Interviewer: A tyrosine sits on a strand in the middle of this site on YqfC, a sporulation protein from Eubacteriales. The target sequence is MKKNKTKNILIKSIKKGLTEGIELPNEIVLNIPLITIIGKNKIVIENFKNIVQYSNENIKVNTSCGIFEIVGKSLFLKELNKNKILIKGILKQFEFM

The starting antibody Fv is VH: EVQLQQSGPELVKPGASVKVSCKASGYTFTDFHIYWVKQNHGESLEWIAYINPGRDRTFYNQKFQGKATVTLDKSSSTAFMHLNSLTSEDSAVYYCARITGPSDFWGQGTLVTVSA VL: QAVVTQESALTTSPGETVTLTCRSSTGAVTVAHGVNWVQEKPDHLFSGLIGVMGNRAPGVPARFSGSLTGDKAVLTITGAQTEDEAIYFCALRFGDDVVFGGGTKLTVL

How should we read the results?

Designer: Structures and binding effects alike are computed, and none has been tested experimentally. Numbering is sequential along each chain. HC and LC mark the antibody's heavy and light chains; other residues are the target's. The parent is the best design so far.

Interviewer: LC H33 grazes that tyrosine, Y54. Does LC H33K improve, impair or maintain binding?

Designer: It likely impairs it severely. No reliable pose emerges. A flexible, charged lysine may fit poorly here, though so faint a contact explains little.

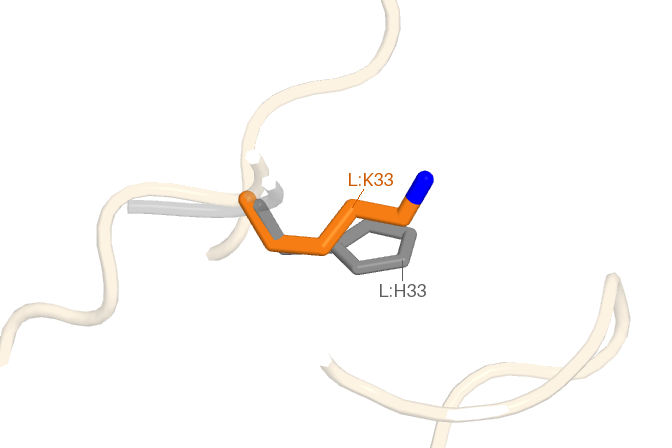
LC H33K is overlaid on the parent's pose with no target residue near enough to draw; close-ups show old side chains gray, new ones orange and target residues blue. These views use one predicted model apiece and draw its polar contacts as dashes; a bond that most other predictions lack is treated as absent in the text.

Interviewer: HC H33 hydrogen-bonds to Q53, HC T100 rests against it, and HC R57 salt-bridges E57. Rate HC H33L+R57H+T100W: helps, hurts or neutral?

Designer: About neutral in the prediction, so the parent stays. The leucine loses the side-chain bond to Q53, and the new histidine hydrogen-bonds to E57 in place of the salt bridge. The tryptophan lies against Y54 and pairs backbones with it. Gains and losses may cancel.

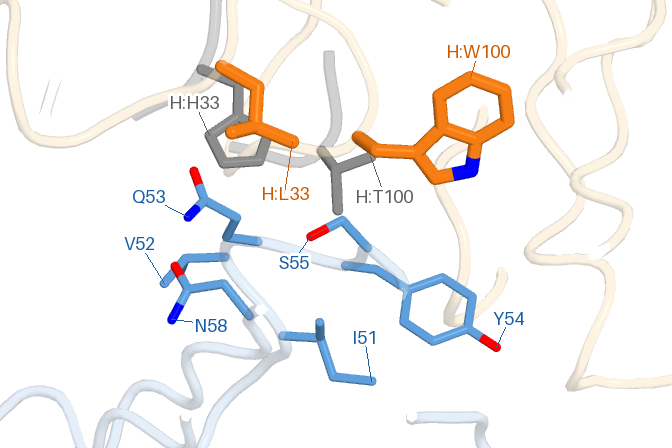
HC T100W and HC H33L are shown with I51, V52, Q53, Y54, S55 and N58.

Interviewer: HC F59 leans on E57, and LC G95 brushes N56. Would HC F59K + LC G95W mature affinity?

Designer: No, predicted affinity erodes. The lysine salt-bridges E57 and the tryptophan covers N56, S74 and F76, while LC R93 loses its bond to the Y54 backbone. The added contacts may not repay the cost of fitting them in.

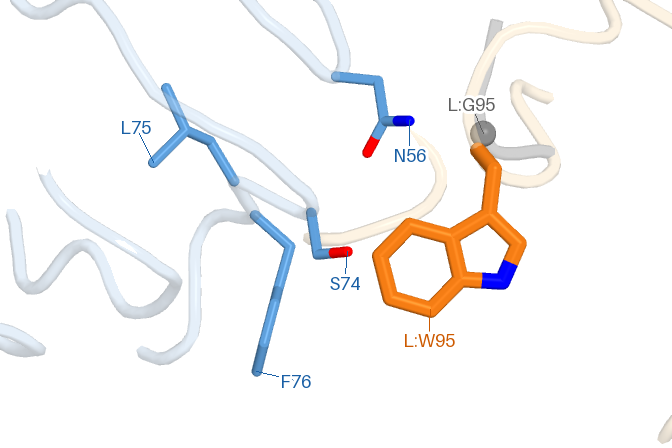
LC G95W is shown with N56, S74, L75 and F76.

Interviewer: LC V31 nestles against L77, E79 and L80. True or false: LC V31L favors binding.

Designer: False; the model disfavors it. Leucine touches the same residues, and HC T100 loses contact with Q53. The longer side chain may nudge the chains apart.

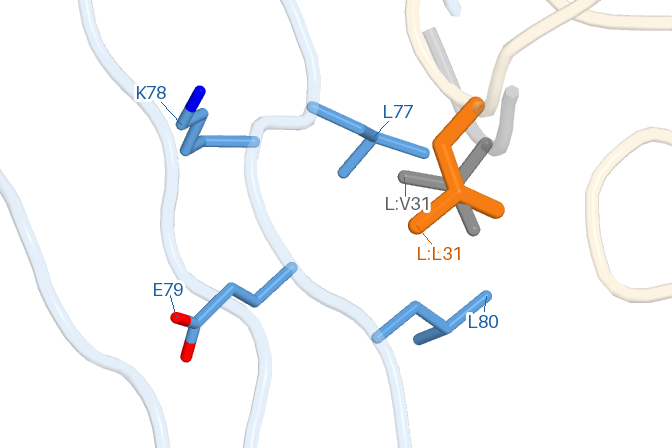
LC V31L is shown with L77, K78, E79 and L80.

Interviewer: HC T100 sits against Q53. Does HC T100W alone leave affinity unchanged?

Designer: No, predicted affinity rises sharply, making this the parent. The tryptophan again meets Y54 through packing and a backbone hydrogen bond. LC A32 pairs backbones with L77, HC P102 reaches V52, and LC V52 reaches I51, although LC R93 loses its Y54 bond. The broad aromatic ring probably seats both chains more snugly.

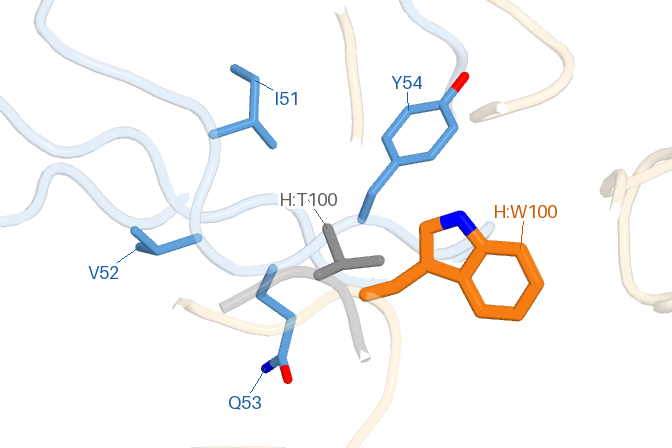
HC T100W is shown with I51, V52, Q53 and Y54.

Interviewer: LC M53 contacts F48 and I51, while LC G95 skims N56. What is your estimate for LC M53K+G95L?

Designer: Binding is likely much impaired, with no dependable pose. Putting a charge against hydrophobic F48 and I51 is a plausible cause, but the leucine could contribute.

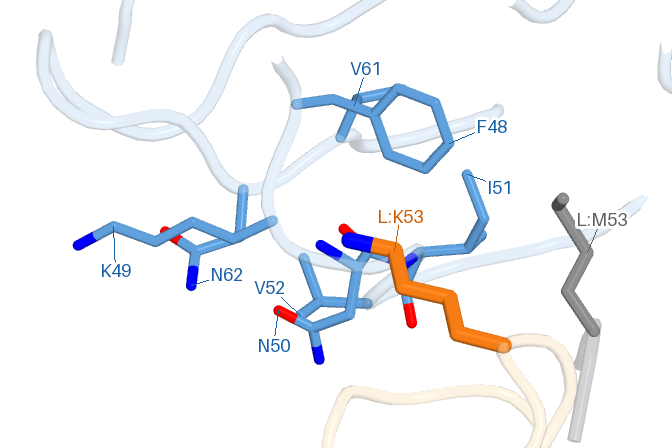
LC M53K is overlaid on the parent's pose near F48, N50 and I51.

Interviewer: HC H33 packs against Q53 and bonds to it through side chain and backbone. Does HC H33L alone help or hurt?

Designer: It hurts badly in the model, which settles on no convincing pose. Histidine's flat, polar ring seems to suit this spot better. That may be why the earlier variant combining this leucine with the tryptophan only broke even.

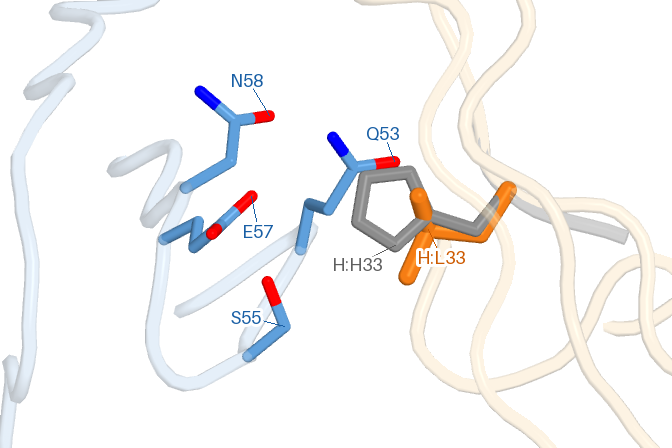
HC H33L is shown with Q53, S55, E57 and N58.

Interviewer: LC D96 hydrogen-bonds to N56, which LC G95 just reaches. Is LC G95K+D96N affinity-maturing?

Designer: No, computed affinity falls. Both new residues merely graze the target, and the bond to N56 disappears. That loss, or the more positive loop, could be responsible.

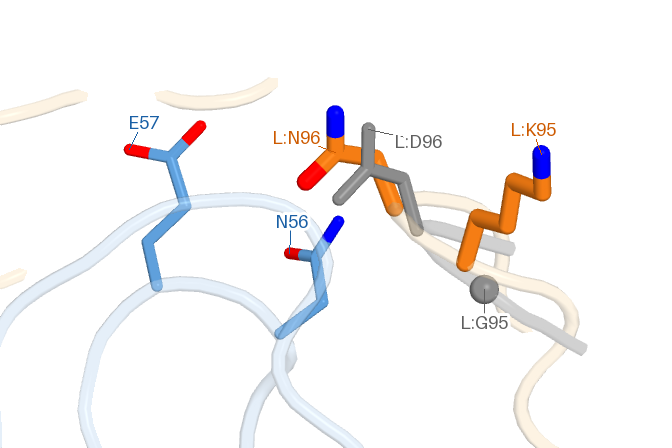
LC D96N and LC G95K are shown with N56 and E57.

Interviewer: HC G101 skirts I51, V52 and Q53. LC V52 contacts I51 and Y54, and LC R93 lies along Y54 and S55. True or false: HC G101Y + LC V52T+R93Y favors binding.

Designer: False; it is predicted to be far worse, and yields no trustworthy pose. The tyrosines may crowd the central strand, or threonine may weaken a hydrophobic contact. Their effects can't be separated.

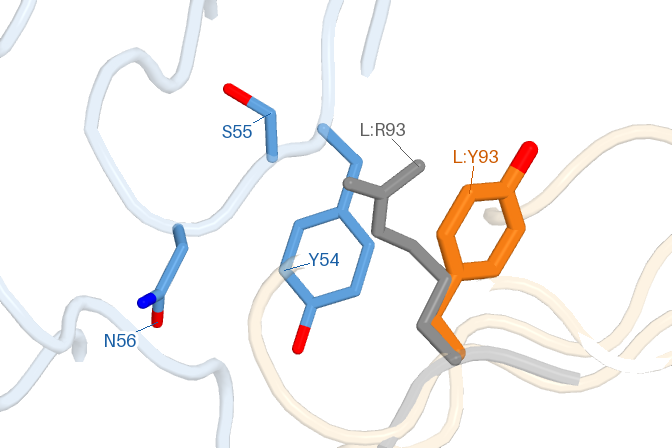
LC R93Y is overlaid on the parent's pose near Y54, S55 and N56.

Interviewer: HC D31 bonds to K60 through its backbone, HC P102 touches V52, and LC N55 has no lasting contact. Does HC D31L+P102Y + LC N55Q leave affinity unchanged?

Designer: No, modeled affinity increases, and this becomes the parent. The leucine keeps the backbone bond and packs against I22, K60, I67 and M97. The tyrosine contacts L18, G21 and N50 and pairs backbones with V52; replacing proline frees a backbone NH, which may help. The glutamine stays uninvolved. HC I99 gains a backbone bond to Q53, while HC H33 loses its side-chain bond there. Hydrophobic burial and strand pairing may share the credit.

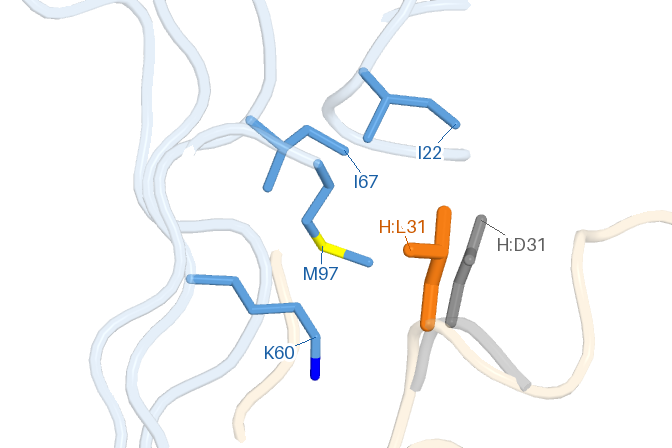
HC D31L is shown with I22, K60, I67 and M97, the old binder overlaid on the new pose.

Interviewer: HC R55 salt-bridges E69 and E95. HC R98 and HC S103 bond to the backbones of T19 and L18, respectively. Your estimate for HC R55L+R98E+S103N?

Designer: It likely impairs binding. Leucine touches N58 and V71 but cannot pair with the glutamates, and the other new residues make no stable contact. HC H33 and HC I99 also lose their backbone bonds to Q53. The missing polar anchors probably outweigh the new packing.

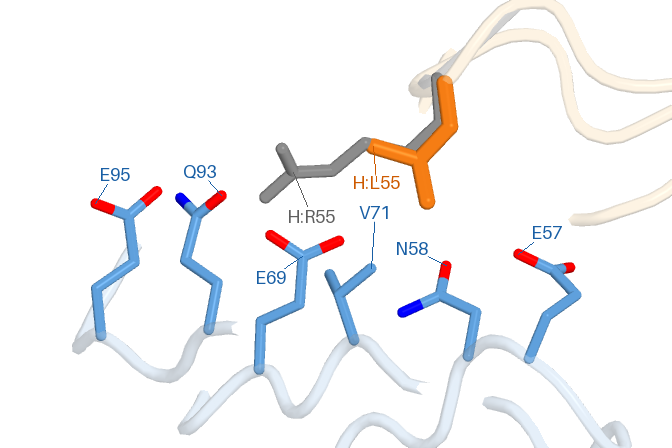
HC R55L is shown with N58, E69, V71 and E95.

Interviewer: HC L31 fits against I22, K60, I67 and M97, and HC H33 against Q53. How do you rate HC L31G+H33F?

Designer: It is predicted to hurt greatly. Glycine retains only the backbone bond to K60. Phenylalanine spreads across Q53, S55 and N58, while HC I99 and HC W100 lose their backbone bonds to Q53. An emptied patch and a larger, nonpolar ring could both cost.

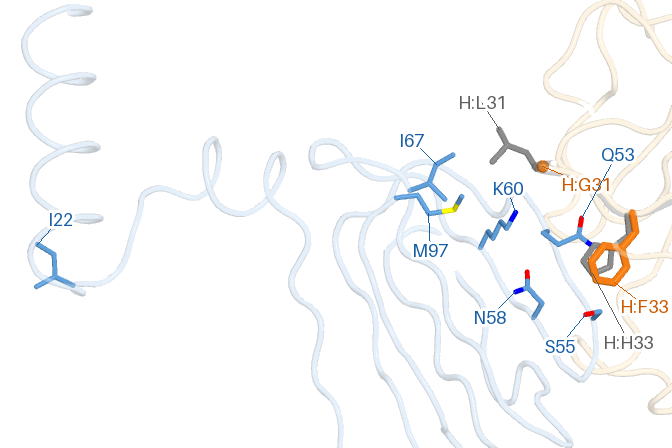
HC L31G and HC H33F are shown with I22, Q53, S55, N58, K60, I67 and M97.

Interviewer: With HC L31 covering that same patch, would HC L31S alone mature affinity?

Designer: No, expected affinity declines. Serine keeps the K60 backbone bond but gives up the packing, and HC I99 releases Q53. This isolates the position and suggests that leucine's hydrophobic bulk matters.

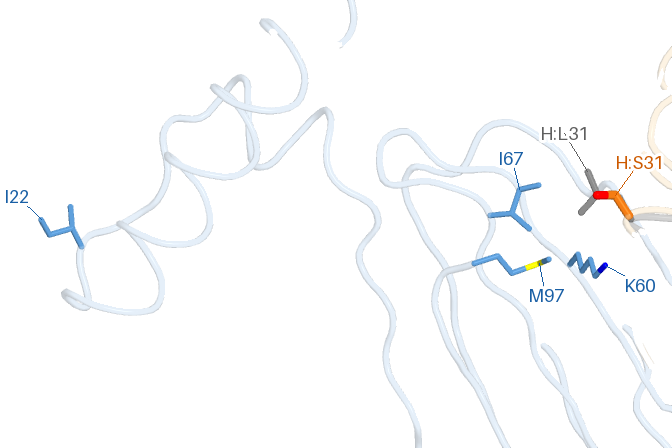
HC L31S is shown with I22, K60, I67 and M97.

Interviewer: LC A57 has no regular target contact, and LC G95 only brushes N56. True or false: LC A57M+G95D favors binding.

Designer: True in the prediction, so it is the new parent. The aspartate touches and hydrogen-bonds to S74, while methionine makes no lasting contact. A short acceptor may suit this polar loop better than tryptophan, leucine or lysine, though none was tried alone.

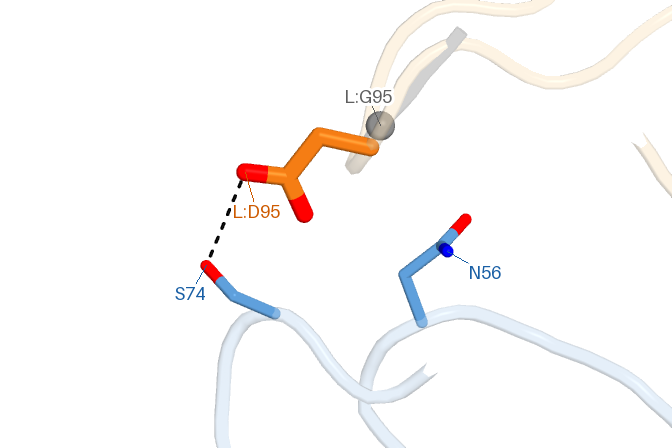
LC G95D is shown with N56 and S74.

Interviewer: HC Y35 grazes Y54 and S55, and LC G34 grazes Y54. HC Y102 touches N50 and pairs backbones with V52. Does HC Y35L+Y102I + LC G34H leave affinity unchanged?

Designer: No, predicted affinity drops steeply, and the pose shifts. The new histidine presses against Y54, S55 and N56, bonding to Y54 and the L75 backbone. Neither leucine nor isoleucine holds a contact, and HC H33 and HC W100 lose their backbone bonds to Q53. Filling the space beside the glycine may push the strand out of register.

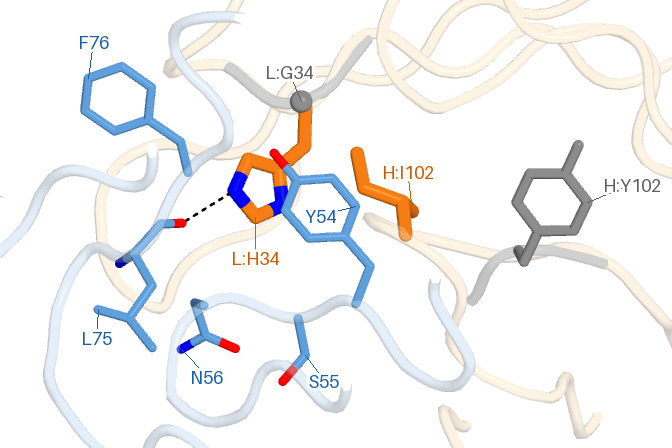
LC G34H and HC Y102I are shown with Y54, S55, N56, L75 and F76, the old binder overlaid on the new pose.

Interviewer: Which design is best overall?

Designer: The one carrying HC D31L+T100W+P102Y + LC N55Q+A57M+G95D, predicted to bind far better than the start, with a confidently modeled interface. Its sequence is VH: EVQLQQSGPELVKPGASVKVSCKASGYTFTLFHIYWVKQNHGESLEWIAYINPGRDRTFYNQKFQGKATVTLDKSSSTAFMHLNSLTSEDSAVYYCARIWGYSDFWGQGTLVTVSA VL: QAVVTQESALTTSPGETVTLTCRSSTGAVTVAHGVNWVQEKPDHLFSGLIGVMGQRMPGVPARFSGSLTGDKAVLTITGAQTEDEAIYFCALRFDDDVVFGGGTKLTVL

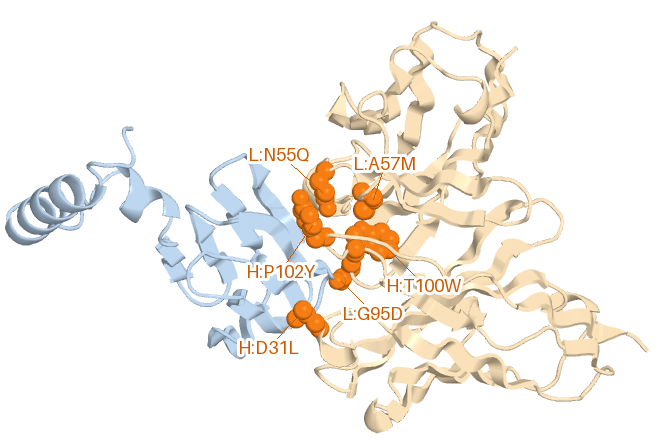
The final complex shows the target pale blue, the binder pale orange and side chains changed from the start as orange spheres.

Interviewer: What does this target want from a binder?

Designer: The predictions favor backbone hydrogen bonds along V52, Q53 and Y54, with tryptophan at HC 100 against Y54 and histidine at HC 33 beside Q53. They favor hydrophobic side chains on either flank: leucine at HC 31 near K60 and M97, and compact valine at LC 31 against L77 and L80.

With less certainty, since these changed only in combination, they favor tyrosine at HC 102, methionine at LC 53 against F48 and I51, arginine at HC 55 facing E69 and E95, and aspartate at LC 95 beside S74.

They disfavor lysine at LC 33, leucine at HC 33 or LC 31, and shrinking HC 31. Replacing the glycines at HC 101 and LC 34 with bulky rings also looks risky, since it may disturb the backbone pairing along the central strand.